# Mutating a minibinder against a bacterial lumazine-binding protein

A phenylalanine on a strand of the target, a bacterial lumazine-binding protein, offered its aromatic ring to a designed minibinder. The site around it included a loop with two consecutive prolines and a histidine-bearing tail. The 65-residue binder met this surface mainly with its helix and first strand. All structures and binding effects described here were computed, and none was measured.

Target sequence: MGAAAQAEDRPRSQQAAKPVYVQEYRAIVEVLNKYNEGCKQAKSSIMKPAFSEQATIFGVDANGKLAGGPIQGLFSAIDKPPFRPSPEARSAIVRIDIAGTAASARIDSNDVSGFSFTDFFNLLKVEGKWTVVSKIYHTHAAP

Starting binder: MERRKIELNDTKTAYVDIDEDYDAILTIKTVDDDGPSYDKKKFYGGKADAAMSTLVNNIIFGKYD

Predicted complex (target, then binder):
């Protein structure tokens, strides 16, 4: 007779991920800083390594409609006016949450070519490298 | 809000401002061989974020190219 085992469909859902070691946080920060530096210099070549080629970018337009598509739209746009090198740009990585091979992050930015943004990123650790697979964003009225 | 002027390309300039009724206005000025033309969109209720969101979405997805 054994004691009843706790096999109640043993949750596959994990408990909240344990805090990860500093190395994973630092690796994600390095990836996100490629985006930040690409924005600051207005150069897609700097930010491209942070993203999967399959990544998407979405926001919501003034009518509440979804606006977005492949990340390549951002790369094409960042290389051209009105985007330009902005030494005044400042960004903050506000939050990073890591669960195993998945992560999310928030970046707030001011003065990126005269724009201010809040970005939310979803990242995956693909073949050992953290990679952005999704960006959603909001554009603020004030720079 | 002070009027924002954003140079989009050689022929197009964007302006974002608030009118006297506190509504945000996005204006796209296009200058070609026939002179200037203006496309205005108003966002009721002081929605400067909406005007900026529309502008940035249009920039990223090539509407002004």
């Amino acid at each position: 007779m054994g004691a009843a085992a706790q096999a109640e469909d043993r949750p596959r859902s994990q408990q909240a991920a344990k805090p990860v070691y500093v190395q994973e946080y630092r690796a994600i920060v390095e990836v996100l800083n490629k985006y930040n530096e690409g924005c600051k210099q207005a150069k897609s070549s700097i930010m491209k390594p942070a993203f999967s080629e399959q990544a998407t970018i979405f926001g919501v337009d003034a009518n509440g409609k979804l606006a977005g598509g492949p990340i390549q739209g951002l790369f094409s746009a960042i290389d051209k006016p009105p985007f330009r090198p902005s030494p005044e740009a400042r960004s903050a990585i506000v939050r990073i949450d890591i669960a195993g091979t998945a992560a999310s992050a928030r970046i707030d930015s001011n003065d990126v070519s005269g724009f201010s943004f809040t970005d939310f990123f979803n990242l995956l650790k693909v073949e050992g490298k953290w990679t952005v697979v999704s960006k959603i964003y909001h554009t603020h009225a004030a720079p | 809000m002070e009027r924002r002027k954003i140079e989009l390309n050689d022929t197009k300039t964007a302006y974002v401002d608030i009118d006297e009724d506190y509504d945000a206005i996005l204006t796209i000025k296009t200058v070609d061989d026939d002179g200037p033309s203006y496309d205005k969109k108003k966002f009721y209720g002081g929605k400067a974020d909406a005007a900026m969101s529309t502008l940035v979405n249009n920039i990223i997805f090539g509407k002004y190219d």

That phenylalanine was target F115. Every mutation was made in the binder, and each candidate was compared with its parent, the best design up to that point.

Candidate 1. T54D and F61R, both in the helix, gave a predicted gain. T54 had hydrogen-bonded to the backbone of target A62, whereas D54 rested against that residue. F61 had touched target I57, A67 and G68, while R61 found no lasting partner. Elsewhere, binder I6 reached target F115 and binder M52 reached target H140, though other contacts lapsed. The binder may have settled more favorably, but neither mutation could be credited alone. Both were carried forward.

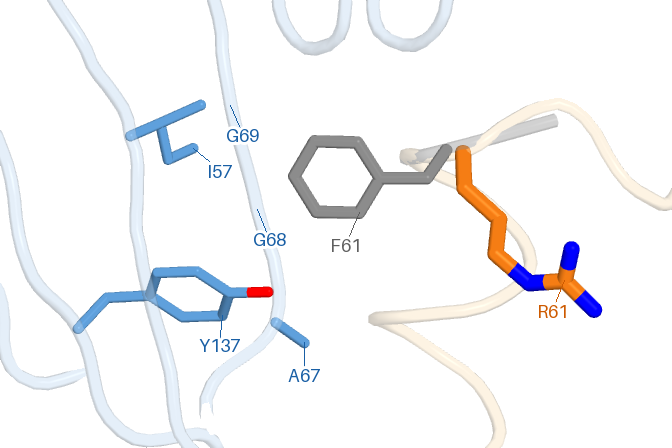
F61R near target I57, A67, G68 and Y137, with the old side chain in gray, the new one in orange and target residues in blue. Dashes in these pictures mark polar contacts in a single prediction; the text goes by what most predictions agree on, which may be fewer bonds.

Candidate 2. E2A in the first strand and I60L in the helix were computed to be unfavorable. A2 lost a faint contact with target P143. L60 kept target Y137 but traded G73 for L74, and binder M52 and V56 lost target T139 and Y137, respectively. Leucine's different branching may have disturbed the fit of the helix.

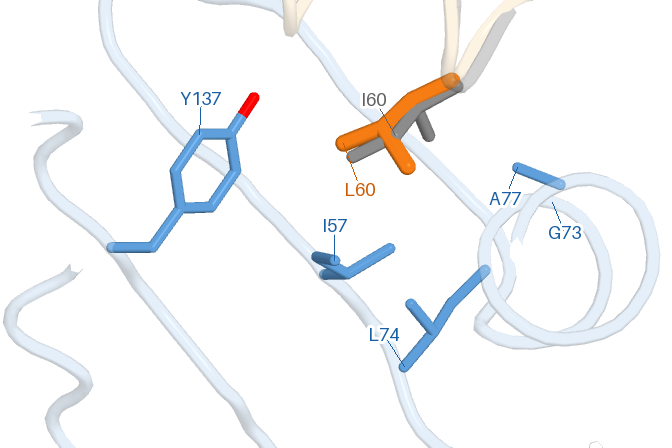
I60L beside target G73, L74 and Y137.

Candidate 3. With I18V in the second strand and I60F, the design was inferior by the score. V18 no longer grazed target A141. The F60 ring spread across target I57, L74, A77, F83 and Y137, while binder F43 left target A62 and binder V56 left Y137. Wider local contact may have come at the expense of packing elsewhere, although I18V could also have contributed.

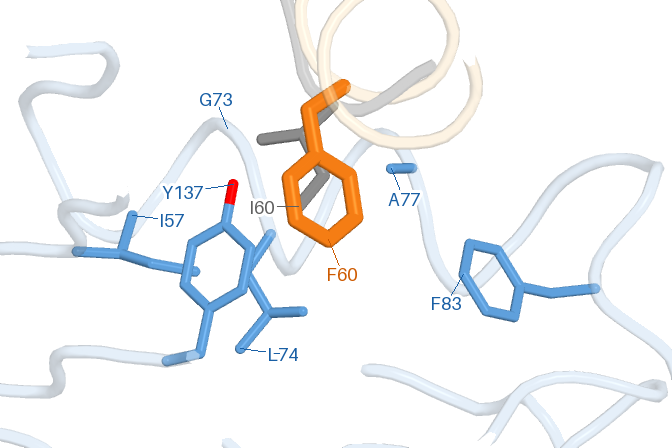
I60F among target I57, L74, A77, F83 and Y137.

Candidate 4. E7V, in the first strand, left the prediction essentially unchanged. Glutamate and valine both only brushed target P81 and P82, suggesting that the charge mattered little here. The parent was kept.

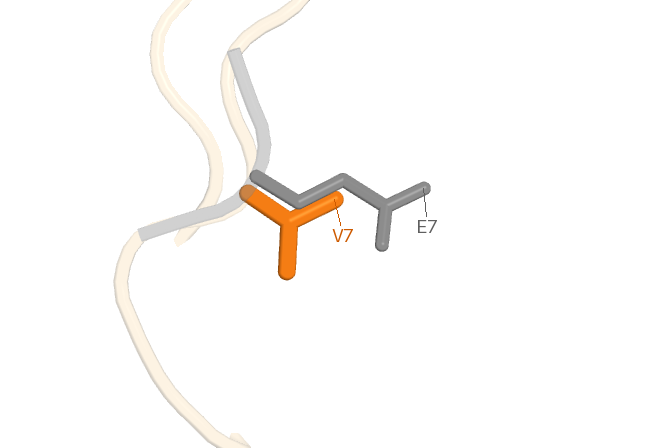
E7V, with no target residue near enough to draw.

Candidate 5. N9D, further along that strand, brought a large predicted loss. Neither residue held a stable contact with the target, so direct interactions did not explain it. The new charge may have shifted the binder, since its I6, A50 and M52 lost target F115, A62 and T139, respectively.

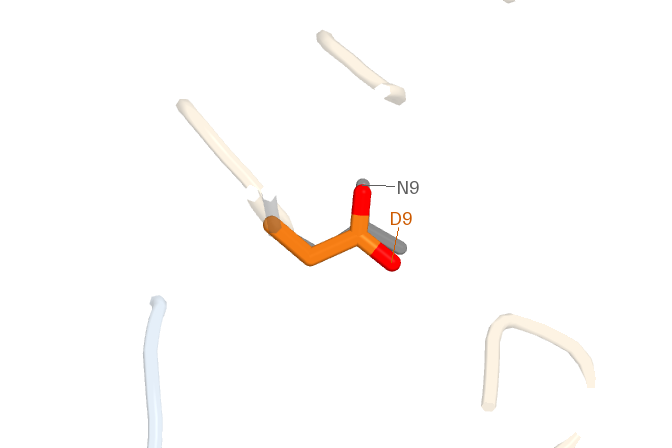
N9D, with no target residue within drawing range.

Candidate 6. D54N came out level with the parent by the score. The neutral amide touched target A62 more lightly than aspartate had, so a negative charge seemed unnecessary at this helix position. D54 stayed.

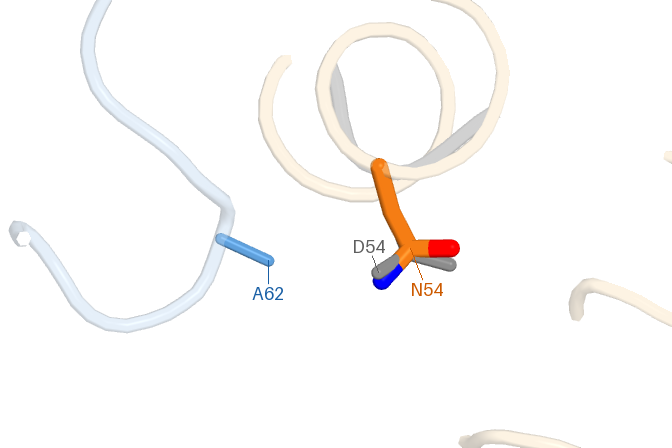
D54N next to target A62.

Candidate 7. D54E was computed to be unfavorable. Where aspartate had sat against target A62, the longer glutamate only skimmed D61 and A62. Binder I6 also lost target F115, and binder M52 lost target T139 and H140. Read alongside D54N, this suggested that length mattered more than charge.

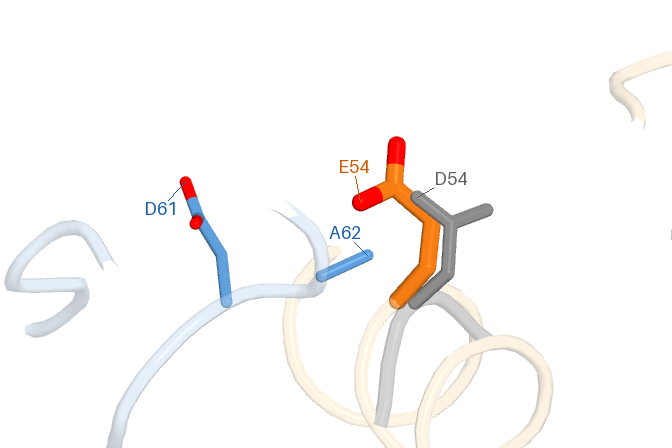
D54E beside target D61 and A62.

Candidate 8. L8I, in the first strand, was far inferior by the score. Leucine had leaned on target P82, but isoleucine only grazed P81 and P82. The contacts lost elsewhere matched those lost with N9D. Branching closer to the backbone probably spoiled the fit against the proline ring.

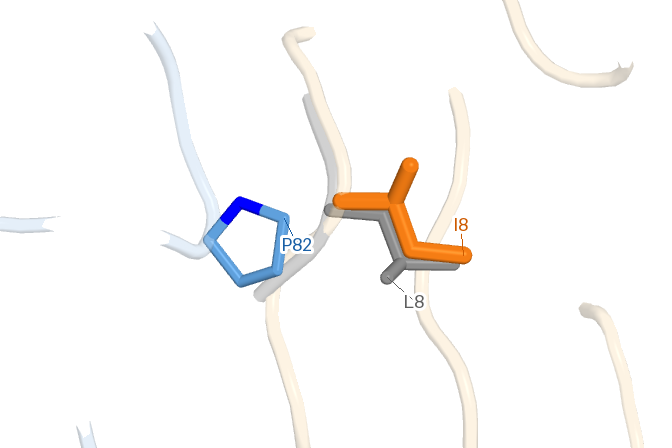
L8I near target P82.

Candidate 9. Pairing R4W in the first strand with N57D in the helix produced a large predicted loss. R4 had hydrogen-bonded to the backbone of target G114, whereas W4 bonded to that of A142 and lay against A142 and P143. N57 had lightly touched target D61, A67 and Y137, and D57 put a negative charge close to D61. Repulsion was a plausible cause, though neither mutation was tried alone.

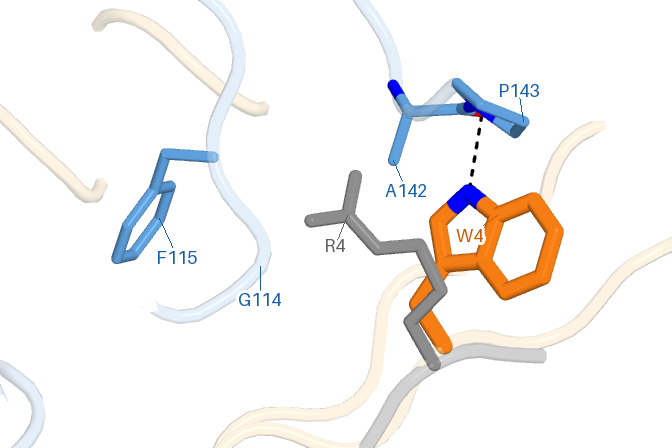
R4W with target G114, F115, A142 and P143.

Candidate 10. I6W, in the first strand, was superior by the score. Tryptophan kept isoleucine's contacts with target P82 and F115, extended to G114 and hydrogen-bonded to the backbone of S113. An indole combines a broad nonpolar face with an NH donor, which likely suited this mix of rings and accessible backbone. This candidate became the parent.

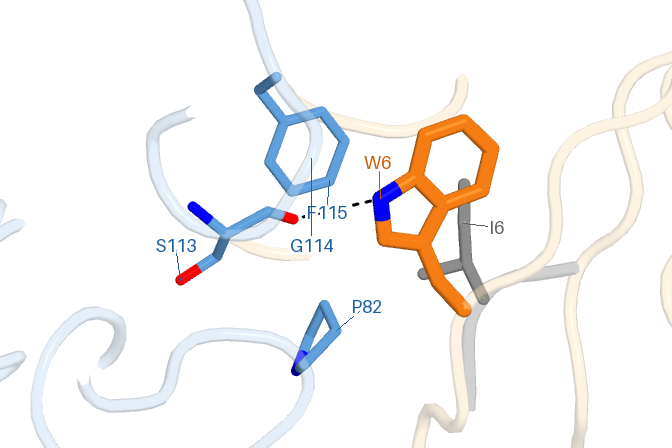
I6W among target P82, S113, G114 and F115.

Candidate 11. M52A, in the helix, was computed to be strongly unfavorable. Methionine had spanned target F115, T139, H140 and A141. With alanine, the binder could not be placed reliably, so its new contacts were unknown. The long, flexible side chain probably served as an anchor that a methyl group could not replace.

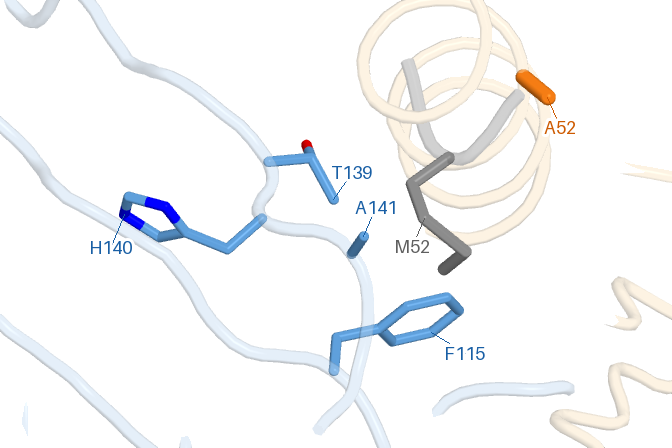
M52A laid onto the parent's pose, with target F115, T139, H140 and A141.

Candidate 12. The helix mutations A48Y and D49Q gave a predicted loss. Y48 made fuller contact with target A141 than alanine had. D49 had hydrogen-bonded to target H138 and the A141 backbone, whereas Q49 still touched both residues but bonded to the T139 backbone. Binder I18, A50 and M52 each lost a contact too. The shorter aspartate may have suited the histidine better, or the bulky tyrosine may have displaced its neighbors.

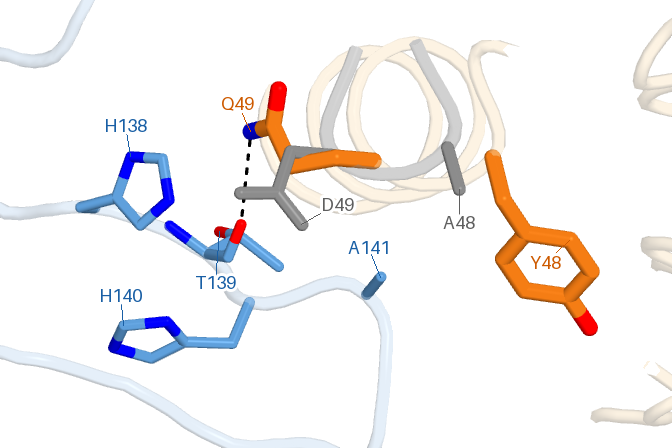
A48Y and D49Q along target H138, T139, H140 and A141.

Candidate 13. W6F with L8M was inferior by the score. F6 still covered target P82, G114 and F115 but had no side-chain donor for the S113 backbone. M8 touched P82 as leucine had, and binder I18 lost target A141. The result was consistent with a useful indole hydrogen bond, although L8M may have shared the cost.

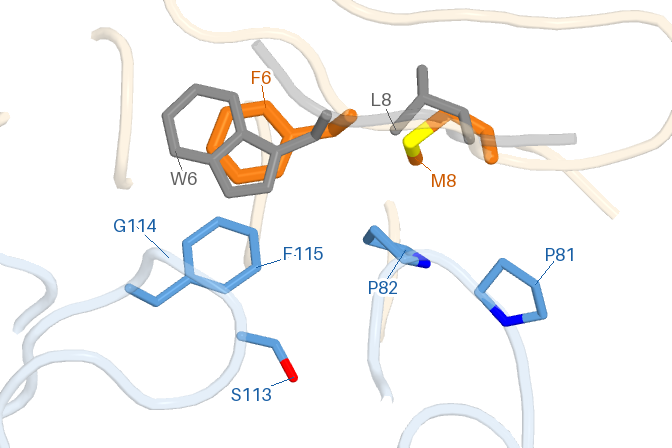
W6F and L8M near target P82, S113, G114 and F115.

Candidate 14. E7M was computed to be about neutral and was not kept. Like glutamate and valine, methionine made only glancing contact with target P81 and P82, again pointing to a tolerant position.

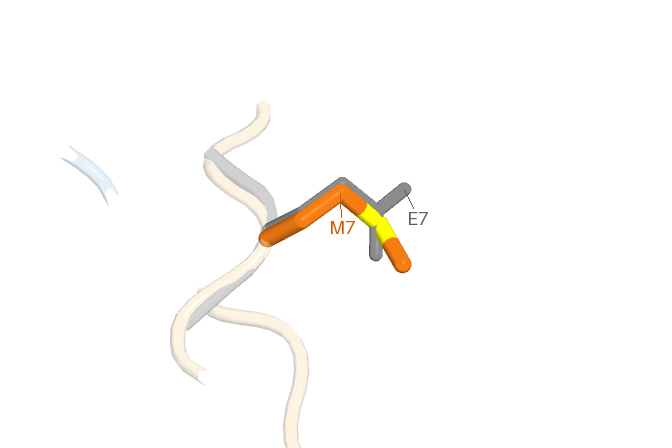
E7M, with no target residue close enough to show.

Candidate 15. I18L, in the second strand, led to a predicted loss. In this parent, isoleucine rested on target A141, and leucine failed to hold that contact. Binder D49 gained packing against A141, apparently without compensating. Side-chain shape seemed to count, since the two residues are equal in size.

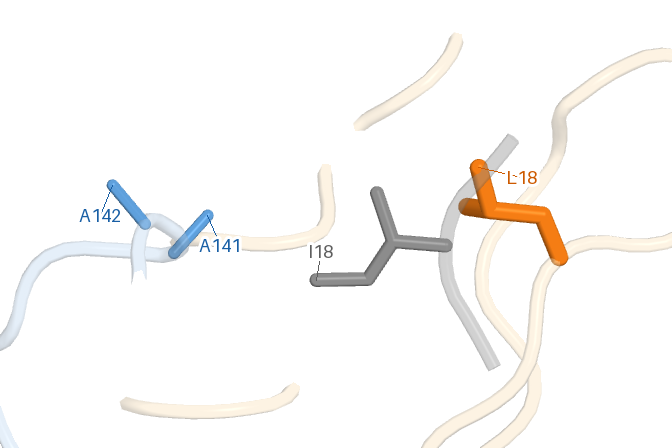
I18L beside target A141 and A142.

Candidate 16. S53P and I60L, both in the helix, were far inferior by the score. S53 had lightly touched target V60 and T139, and I60 had lain against target Y137. No dependable complex emerged for the candidate. Proline lacks a backbone NH and may have distorted the helix, but I60L had also appeared in an earlier predicted loss.

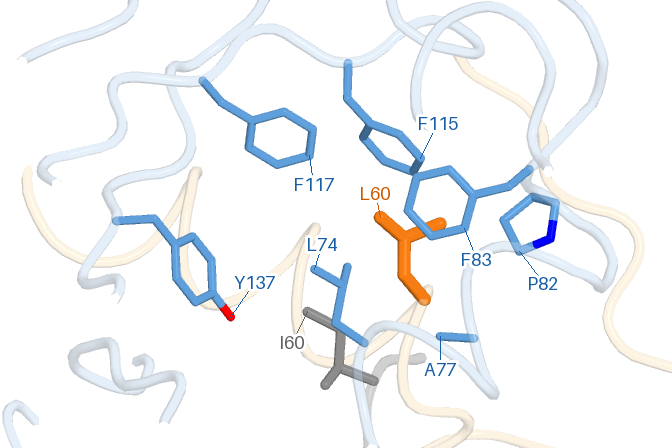
I60L laid onto the parent's pose, with target L74, F83, F115, F117 and Y137.

The best design overall was candidate 10, which carried I6W, T54D and F61R. It showed a large predicted gain over the start, and its interface was modelled with confidence.

Final binder: MERRKWELNDTKTAYVDIDEDYDAILTIKTVDDDGPSYDKKKFYGGKADAAMSDLVNNIIRGKYD

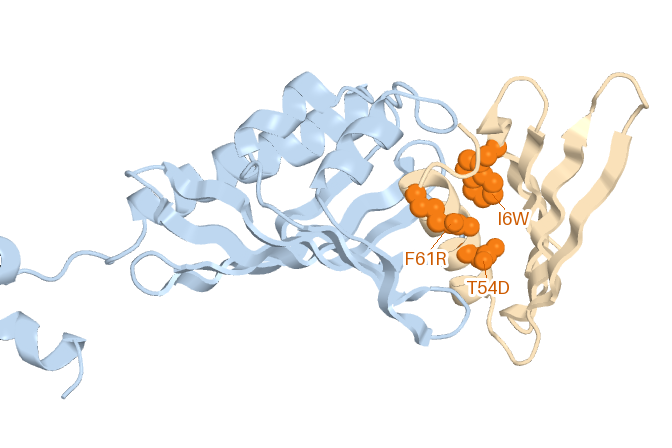
The final complex, with the target in pale blue, the binder in pale orange and the side chains from I6W, T54D and F61R as orange spheres.

Against this target, the predictions favored well-fitted nonpolar side chains around F115 and P82, supported by hydrogen bonds. On the binder's strands, that meant tryptophan at 6, leucine at 8 and isoleucine at 18. On its helix, it meant a long methionine at 52, a short polar residue at 54 and probably aspartate at 49, facing target H138. Binder V56, I59 and I60 lined the target's aromatic residues, binder N57 hydrogen-bonded to target Y137, and binder D65 formed a salt bridge with target K80, though none of these was tested alone.

Binder position 7 tolerated both substitutions tried. The predictions argued against shrinking M52, lengthening D54, placing aspartate at 9, or exchanging leucine and isoleucine at 8 or 18. With less certainty, because the mutations came in pairs, they also disfavored replacing I60, putting proline in the helix and setting an acid beside target D61.